The target was a bacterial DUF1330 domain-containing protein.

Target sequence: MAEDNERGYIYVEIEVTDPDNYRAHYMSRSTPAVQKYGGRFLVRGGEYTAASGDPGSNRIVILEFDSYDQALAFYQSPEYQEAMTHRNKYSVCHRYTIHRGSA

Starting minibinder sequence: MSPRERRRRQQRIDELQRLIRLLLELLDELAEIKQQQGKKGKRDRELDDAIDMTILALDAAMQELAEAGGPEIVERYRKRAGKALKIAFPNQ

Predicted structure:
Amino acid sequence: MAEDNERGYIYVEIEVTDPDNYRAHYMSRSTPAVQKYGGRFLVRGGEYTAASGDPGSNRIVILEFDSYDQALAFYQSPEYQEAMTHRNKYSVCHRYTIHRGSA
Amino acid sequence: MSPRERRRRQQRIDELQRLIRLLLELLDELAEIKQQQGKKGKRDRELDDAIDMTILALDAAMQELAEAGGPEIVERYRKRAGKALKIAFPNQ
Repeated sequence: MAEDNERGYIYVEIEVTDPDNYRAHYMSRSTPAVQKYGGRFLVRGGEYTAASGDPGSNRIVILEFDSYDQALAFYQSPEYQEAMTHRNKYSVCHRYTIHRGSA
Repeated sequence: MSPRERRRRQQRIDELQRLIRLLLELLDELAEIKQQQGKKGKRDRELDDAIDMTILALDAAMQELAEAGGPEIVERYRKRAGKALKIAFPNQ
């Protein structure tokens, strides 16, 4: 296999501790960064149903990218790394995982 | 820096602030439309795309404004955008 064409996914679980500054300083930067690197929001902090287990109350985001490498490029980008400094001020990130999707 | 260069920089700062205010007005309008659609249980991908494109344009303009006038000048615009984002995406 010369190249891997499976899509990339990012799962994020965040406890927002300062919602106003999280929106103003993190979301205003991360949304453009997602777009610039070709990401798509599949889940964008919406309501969810507790089907099994303890549902928690954290914000869930799921992103899709054309490839695993593109998801990594987004995460490592100067644009996202700057946004992340604001994320860290105004939230607790409980999980941030980058996944190679199945074909 | 010459006096001519300072006038050009200030003119650019003024232009960027005018553009940002217009984009924020558009973002506010789009956010209100999305809020009304959400009350009716409707979802509109084209509206979400328009909101995200407006945020992209705002980010680009605010980045250029920060470069020309320093990072403090954009603070109030970021907070204003955050209020619109609360309306448009209340669960984020």

All structures and effects on binding were computed rather than measured.

The first mutant carried D59K in helix 2 of the binder, where the aspartate lay against target P32 and formed a salt bridge with K36. It ranked worse than the starting design, which remained the parent. No reliable binding pose emerged, possibly because the charge reversal turned attraction to target K36 into repulsion.

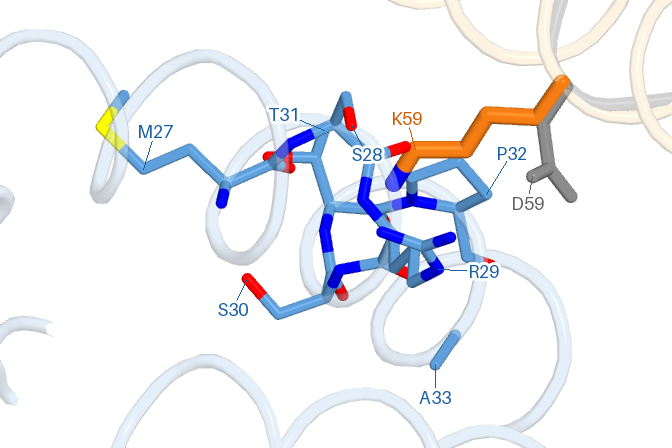
D59K overlaid on the parent's pose near target S28, T31 and P32, with the old side chain gray, the new one orange and target residues blue. These views use one predicted model apiece and draw its polar contacts as dashes; some don't hold up in repeat predictions, and the text doesn't count them.

L85K, in helix 3, was combined with P90E in the binder's C-terminal loop. The leucine had grazed target R23, M27 and S28, and the proline only R23. The pair was disfavored by the calculation and was dropped. The mutant could not be placed with confidence, and neither substitution could be blamed individually.

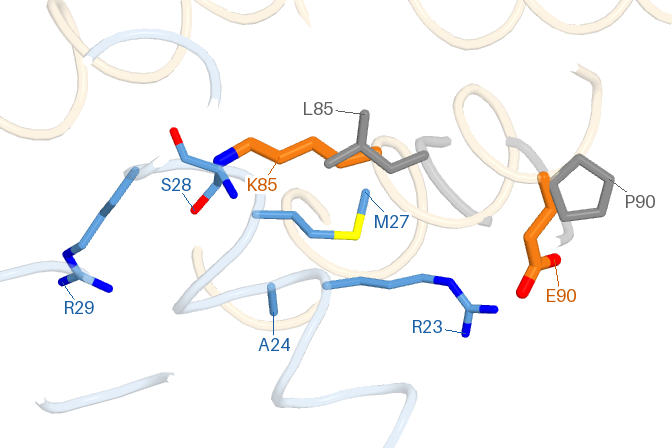
L85K and P90E overlaid on the parent's pose near target R23, M27 and S28.

The next mutant joined D52G in helix 2 with F89W in the loop. The aspartate had touched target T31, hydrogen-bonded through its backbone to Q35 and formed a salt bridge with R44, on which the phenylalanine also rested. This mutant ranked far better and became the parent. The glycine only brushed Q35, the tryptophan still lay on R44, and binder D59 lost its salt bridge to target K36. The larger ring may have stacked better on the arginine, or removing the aspartate may have eased the helix's approach, but the two effects were not separated.

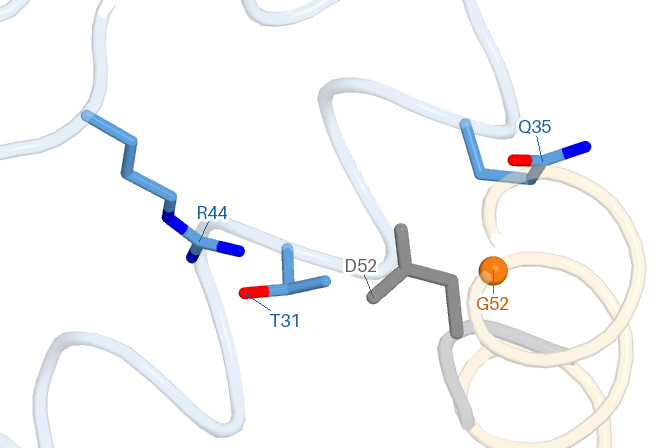
D52G with target T31, Q35 and R44.

Q92I changed the binder's terminal residue, which had contacted target M27, R44 and R59, with hydrogen bonds to R44 and, through its backbone, R23. The substitution was predicted to be helpful and was kept. The isoleucine settled against target V16, Y22 and R23 and made a backbone hydrogen bond to R59, while the backbone of binder P90 took up a bond to R23. A nonpolar side chain probably suited the hydrophobic surface offered by the valine and tyrosine.

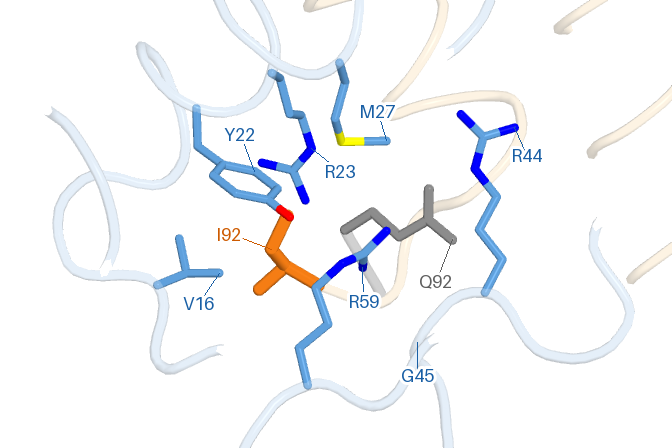
Q92I with target V16, Y22, R23, M27, R44 and R59.

L56P and K79R were made together. The leucine, in helix 2, had covered target P32, Q35 and K36, whereas the lysine, in helix 3, scarcely reached A24. The mutant was computed to be strongly unfavorable. The proline retained P32 and Q35 but lost K36, and the arginine remained peripheral. Because proline lacks the amide hydrogen needed within a helix, L56P was the likelier cause, although it was not tested alone.

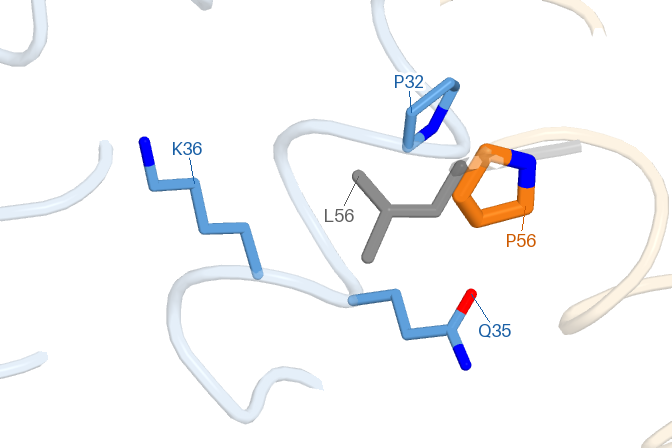
L56P with target P32, Q35 and K36.

In helix 3, E75D and L85R replaced a glutamate hydrogen-bonded to target H25 and a leucine that now rested on M27. The combination ranked far worse than the parent. It gave no dependable pose, and one plausible explanation was that a long, charged side chain fitted poorly against the nonpolar methionine.

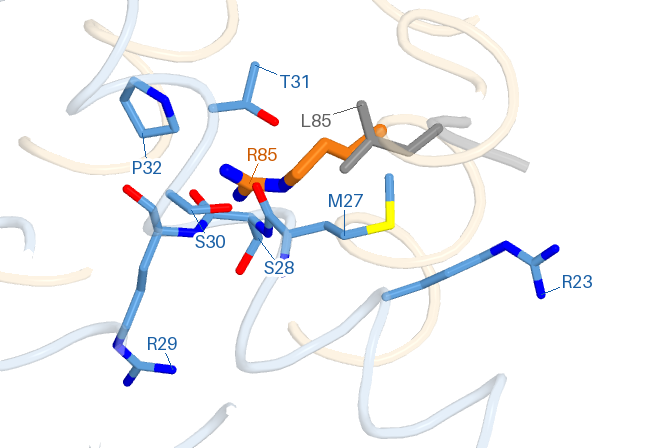
L85R overlaid on the parent's pose near target R23, M27 and S28.

E75D was then paired with I92L, altering both the partner of target H25 and the terminal residue lying on V16, Y22 and R23. The pair was predicted to be harmless but offered no gain, so the parent was retained. The aspartate hardly reached H25. The leucine kept the isoleucine's packing partners and added target P19 and R59, while the backbone hydrogen bonds of binder residues 91 and 92 moved from R59 to G46. The terminus apparently accommodated either aliphatic shape.

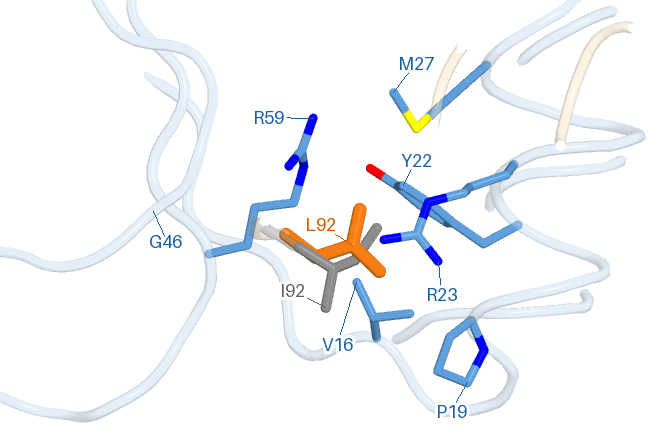
I92L with target V16, P19, Y22, R23, G46 and R59.

Made alone, E75D shortened the side chain bonded to target H25 by one methylene. The mutant ranked about level with the parent and was not adopted. The hydrogen bond gave way to a faint contact, suggesting that it contributed little and pointing to L85R as the source of the earlier large penalty.

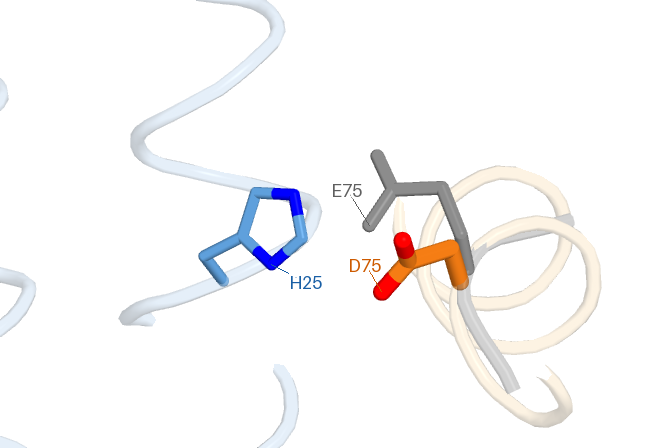
E75D with target H25.

L56K and L85I replaced the binder leucines that lay, respectively, on target P32, Q35 and K36 and on M27. Together they were expected to hurt binding. The lysine held only P32, while the isoleucine touched R23, M27 and S28. Binder I55, R78 and K79 gained contacts with target S28, A24 and N21, respectively, but P90 lost its bond to R23. Reduced packing at position 56 and a positive charge near target K36 may have outweighed the additions.

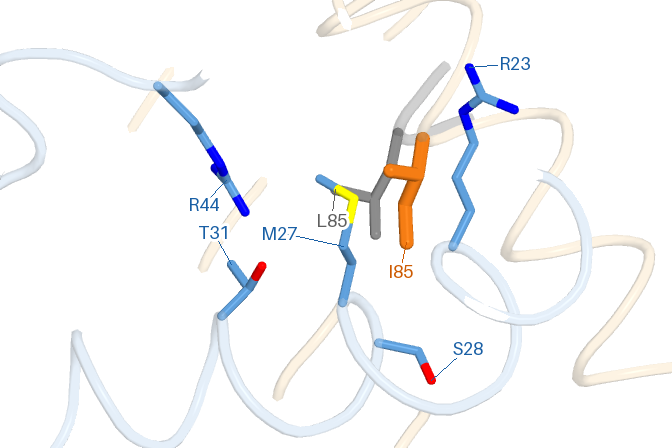
L85I with target R23, M27 and S28.

G52Y and D59F put aromatic rings in helix 2, where the glycine had skimmed target Q35 and the aspartate had leaned on P32. The calculation strongly disfavored this mutant. The tyrosine only grazed target F41 and R44, while the phenylalanine covered S28, T31 and P32. Although binder E75 gained a salt bridge to target R29, I55 lost its contacts with T31 and P32, and L56 also left P32. The added bulk seemed to have displaced the helix's existing hydrophobic contacts.

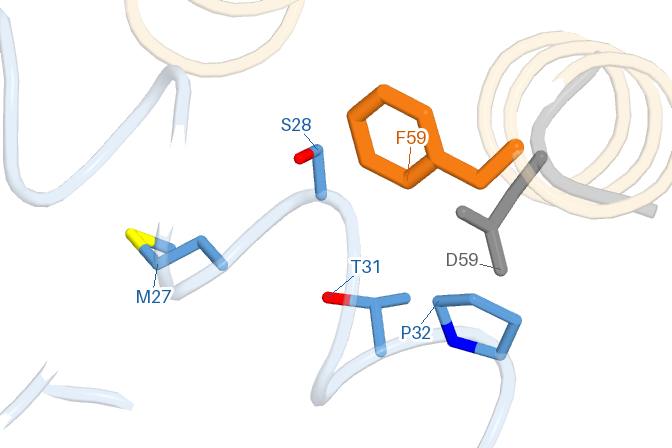
D59F near target S28, T31 and P32, with the parent overlaid on the mutant's pose.

K79E reversed the charge of a binder residue in marginal contact with target A24. It was computed to be unfavorable. The glutamate made only slight contact with A24 and H25. Elsewhere, binder K86 gained a salt bridge to target D20, binder L85 and W89 engaged R23, and binder N91 lost its backbone bond to R59. The local contacts did not explain the penalty, which may have reflected this wider rearrangement.

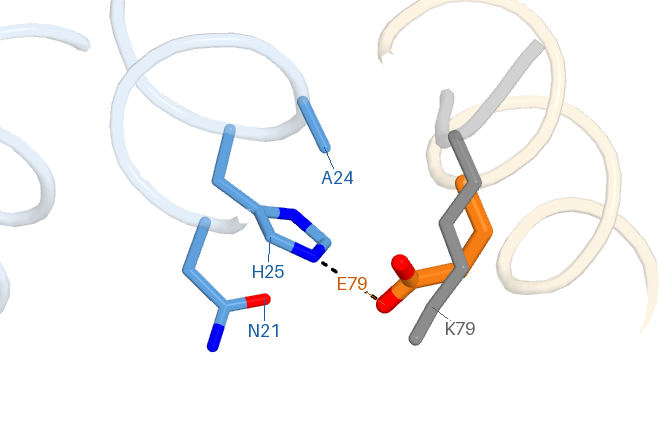
K79E with target N21, A24 and H25.

I55L moved the branch point of a helix 2 side chain seated on target T31 and P32. It was favored by the calculation and was carried forward. The leucine kept both partners, binder M53 and L85 gained packing on target Q35 and S28, respectively, and binder P90 lost its bond to R23. Leucine's shape and greater helical preference may have let the helices sit more closely on the target.

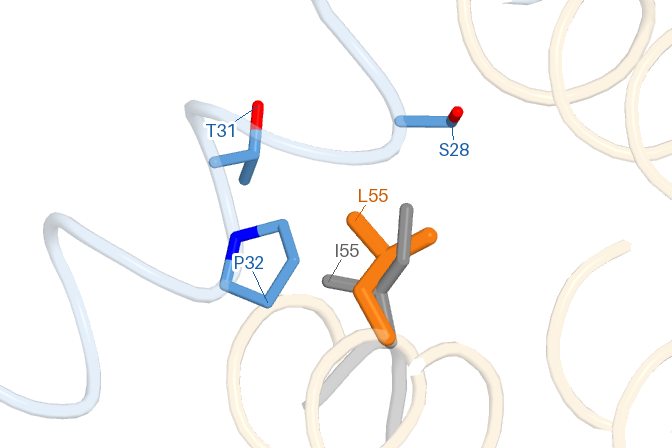
I55L with target S28, T31 and P32.

In this parent, L85K alone replaced the leucine lying across target M27 and S28. It was predicted to be very harmful. As with the earlier mutants bearing a positive charge here, no convincing pose was found. The site probably required nonpolar packing, and nearby target R23 may also have repelled the lysine.

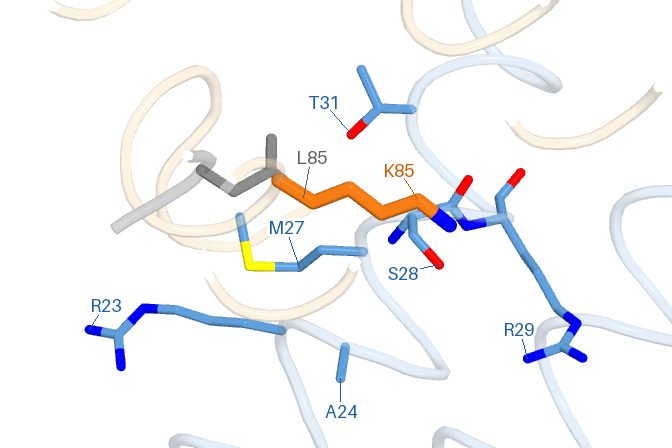
L85K overlaid on the parent's pose near target R23, M27 and S28.

D59N was combined with K79E, changing binder residues that rested on target P32 and brushed A24, respectively. The mutant ranked worse. The asparagine hydrogen-bonded to the backbone of target S28, and the glutamate stayed peripheral. The rearrangement seen with K79E recurred, and binder L56 and I92 also lost target K36 and V16. Since K79E had been unfavorable alone, the role of D59N remained uncertain.

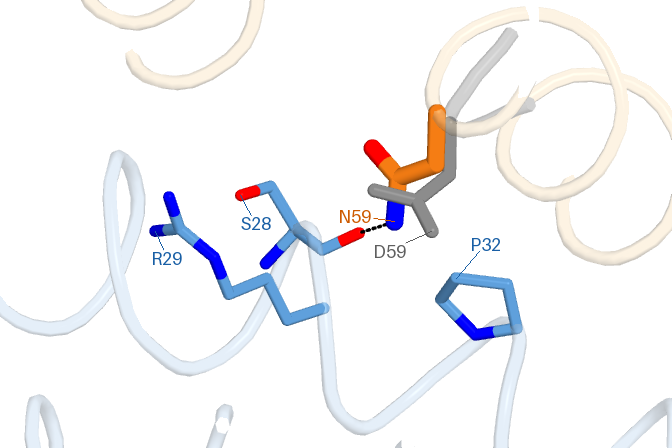
D59N with target S28, R29 and P32.

Another mutant coupled K79E, beside target A24, with N91D, at a loop residue whose backbone bonded to target R59. This pair was expected to hurt binding. The glutamate still barely met A24, the aspartate only skimmed R23, G46 and R59, and binder I92 also lost its bond to R59. The contacts with target D20 and R23 reappeared, consistent with K79E again shifting the interface.

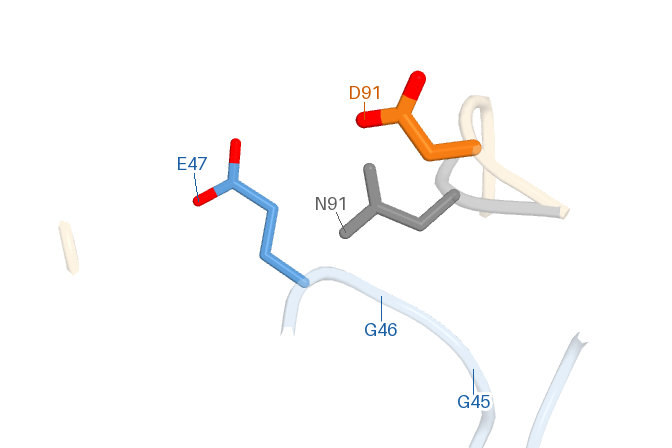
N91D with target G45, G46 and E47.

R18A and M53R changed a helix 1 arginine with no persistent target contact and a helix 2 methionine lying on target Q35. The pair was computed to be neutral and was not kept. The alanine made no lasting contact, and the new arginine touched Q35 only lightly, suggesting that the methionine's packing was dispensable.

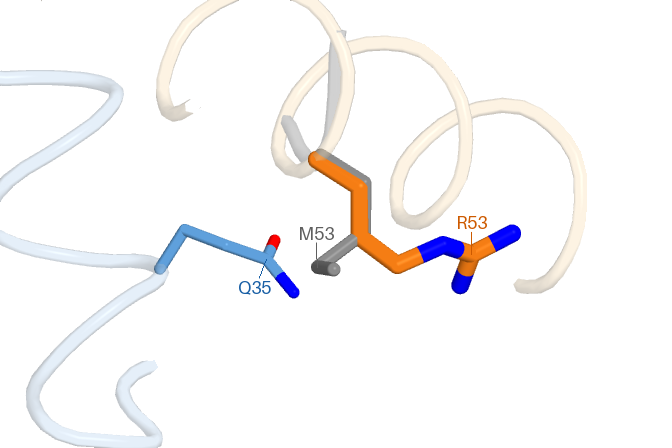
M53R with target Q35.

E75D was revisited in the parent containing L55, where the glutamate still bonded to target H25. It was predicted to be harmless, and the parent stood. Contact with H25 faded and binder I92 lost its backbone bond to target R59, so neither hydrogen bond appeared essential.

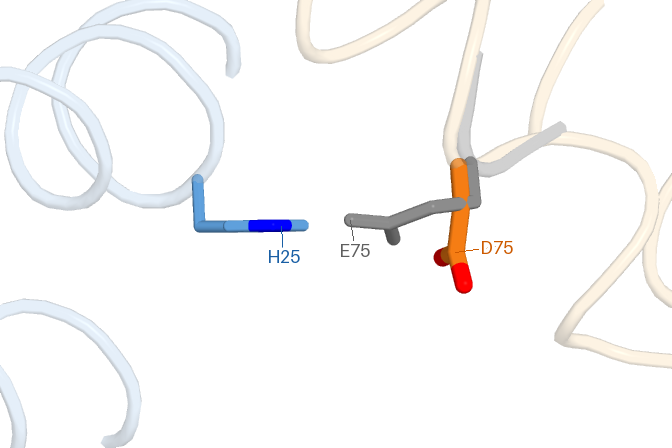
E75D beside target H25.

N91D was also made alone, at the loop position whose backbone bonded to target R59. The ranking was essentially unchanged, and the substitution was not adopted. The aspartate preserved that bond and lay against target G46, although binder I92 lost its own bond to R59. This tolerance fitted an interaction made through the main chain and implicated K79E in the earlier double mutant.

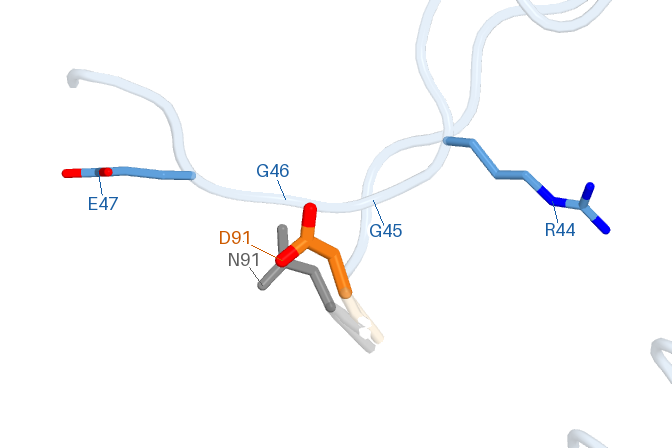
N91D with target R44, G45, G46 and E47.

The best design carried D52G, I55L, F89W and Q92I. It ranked far better than the starting design, and its interface was predicted with confidence.

Final sequence: MSPRERRRRQQRIDELQRLIRLLLELLDELAEIKQQQGKKGKRDRELDDAIGMTLLALDAAMQELAEAGGPEIVERYRKRAGKALKIAWPNI

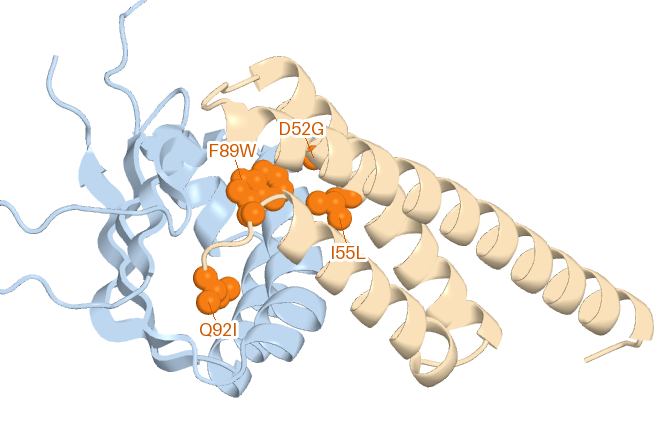
The final complex, with the target pale blue, the binder pale orange and side chains differing from the start shown as orange spheres.

Overall, the predictions favored a binder that met this target with well-fitted nonpolar side chains: leucines at 55 and 56 over target T31, P32 and K36, leucine at 85 against M27 and S28, and isoleucine or leucine at 92 against V16 and Y22. Tryptophan at 89, on target R44, and glycine at 52 were favored as a pair. Binder D59, R78 and K86 completed the interface, although the latter two were never varied, while positions 53, 75 and 91 tolerated the changes tried. The predictions argued against positive charge at binder positions 59 and 85 and against glutamate at 79. On the weaker evidence of double mutants, they also discouraged proline or lysine at 56 and paired aromatic rings at 52 and 59.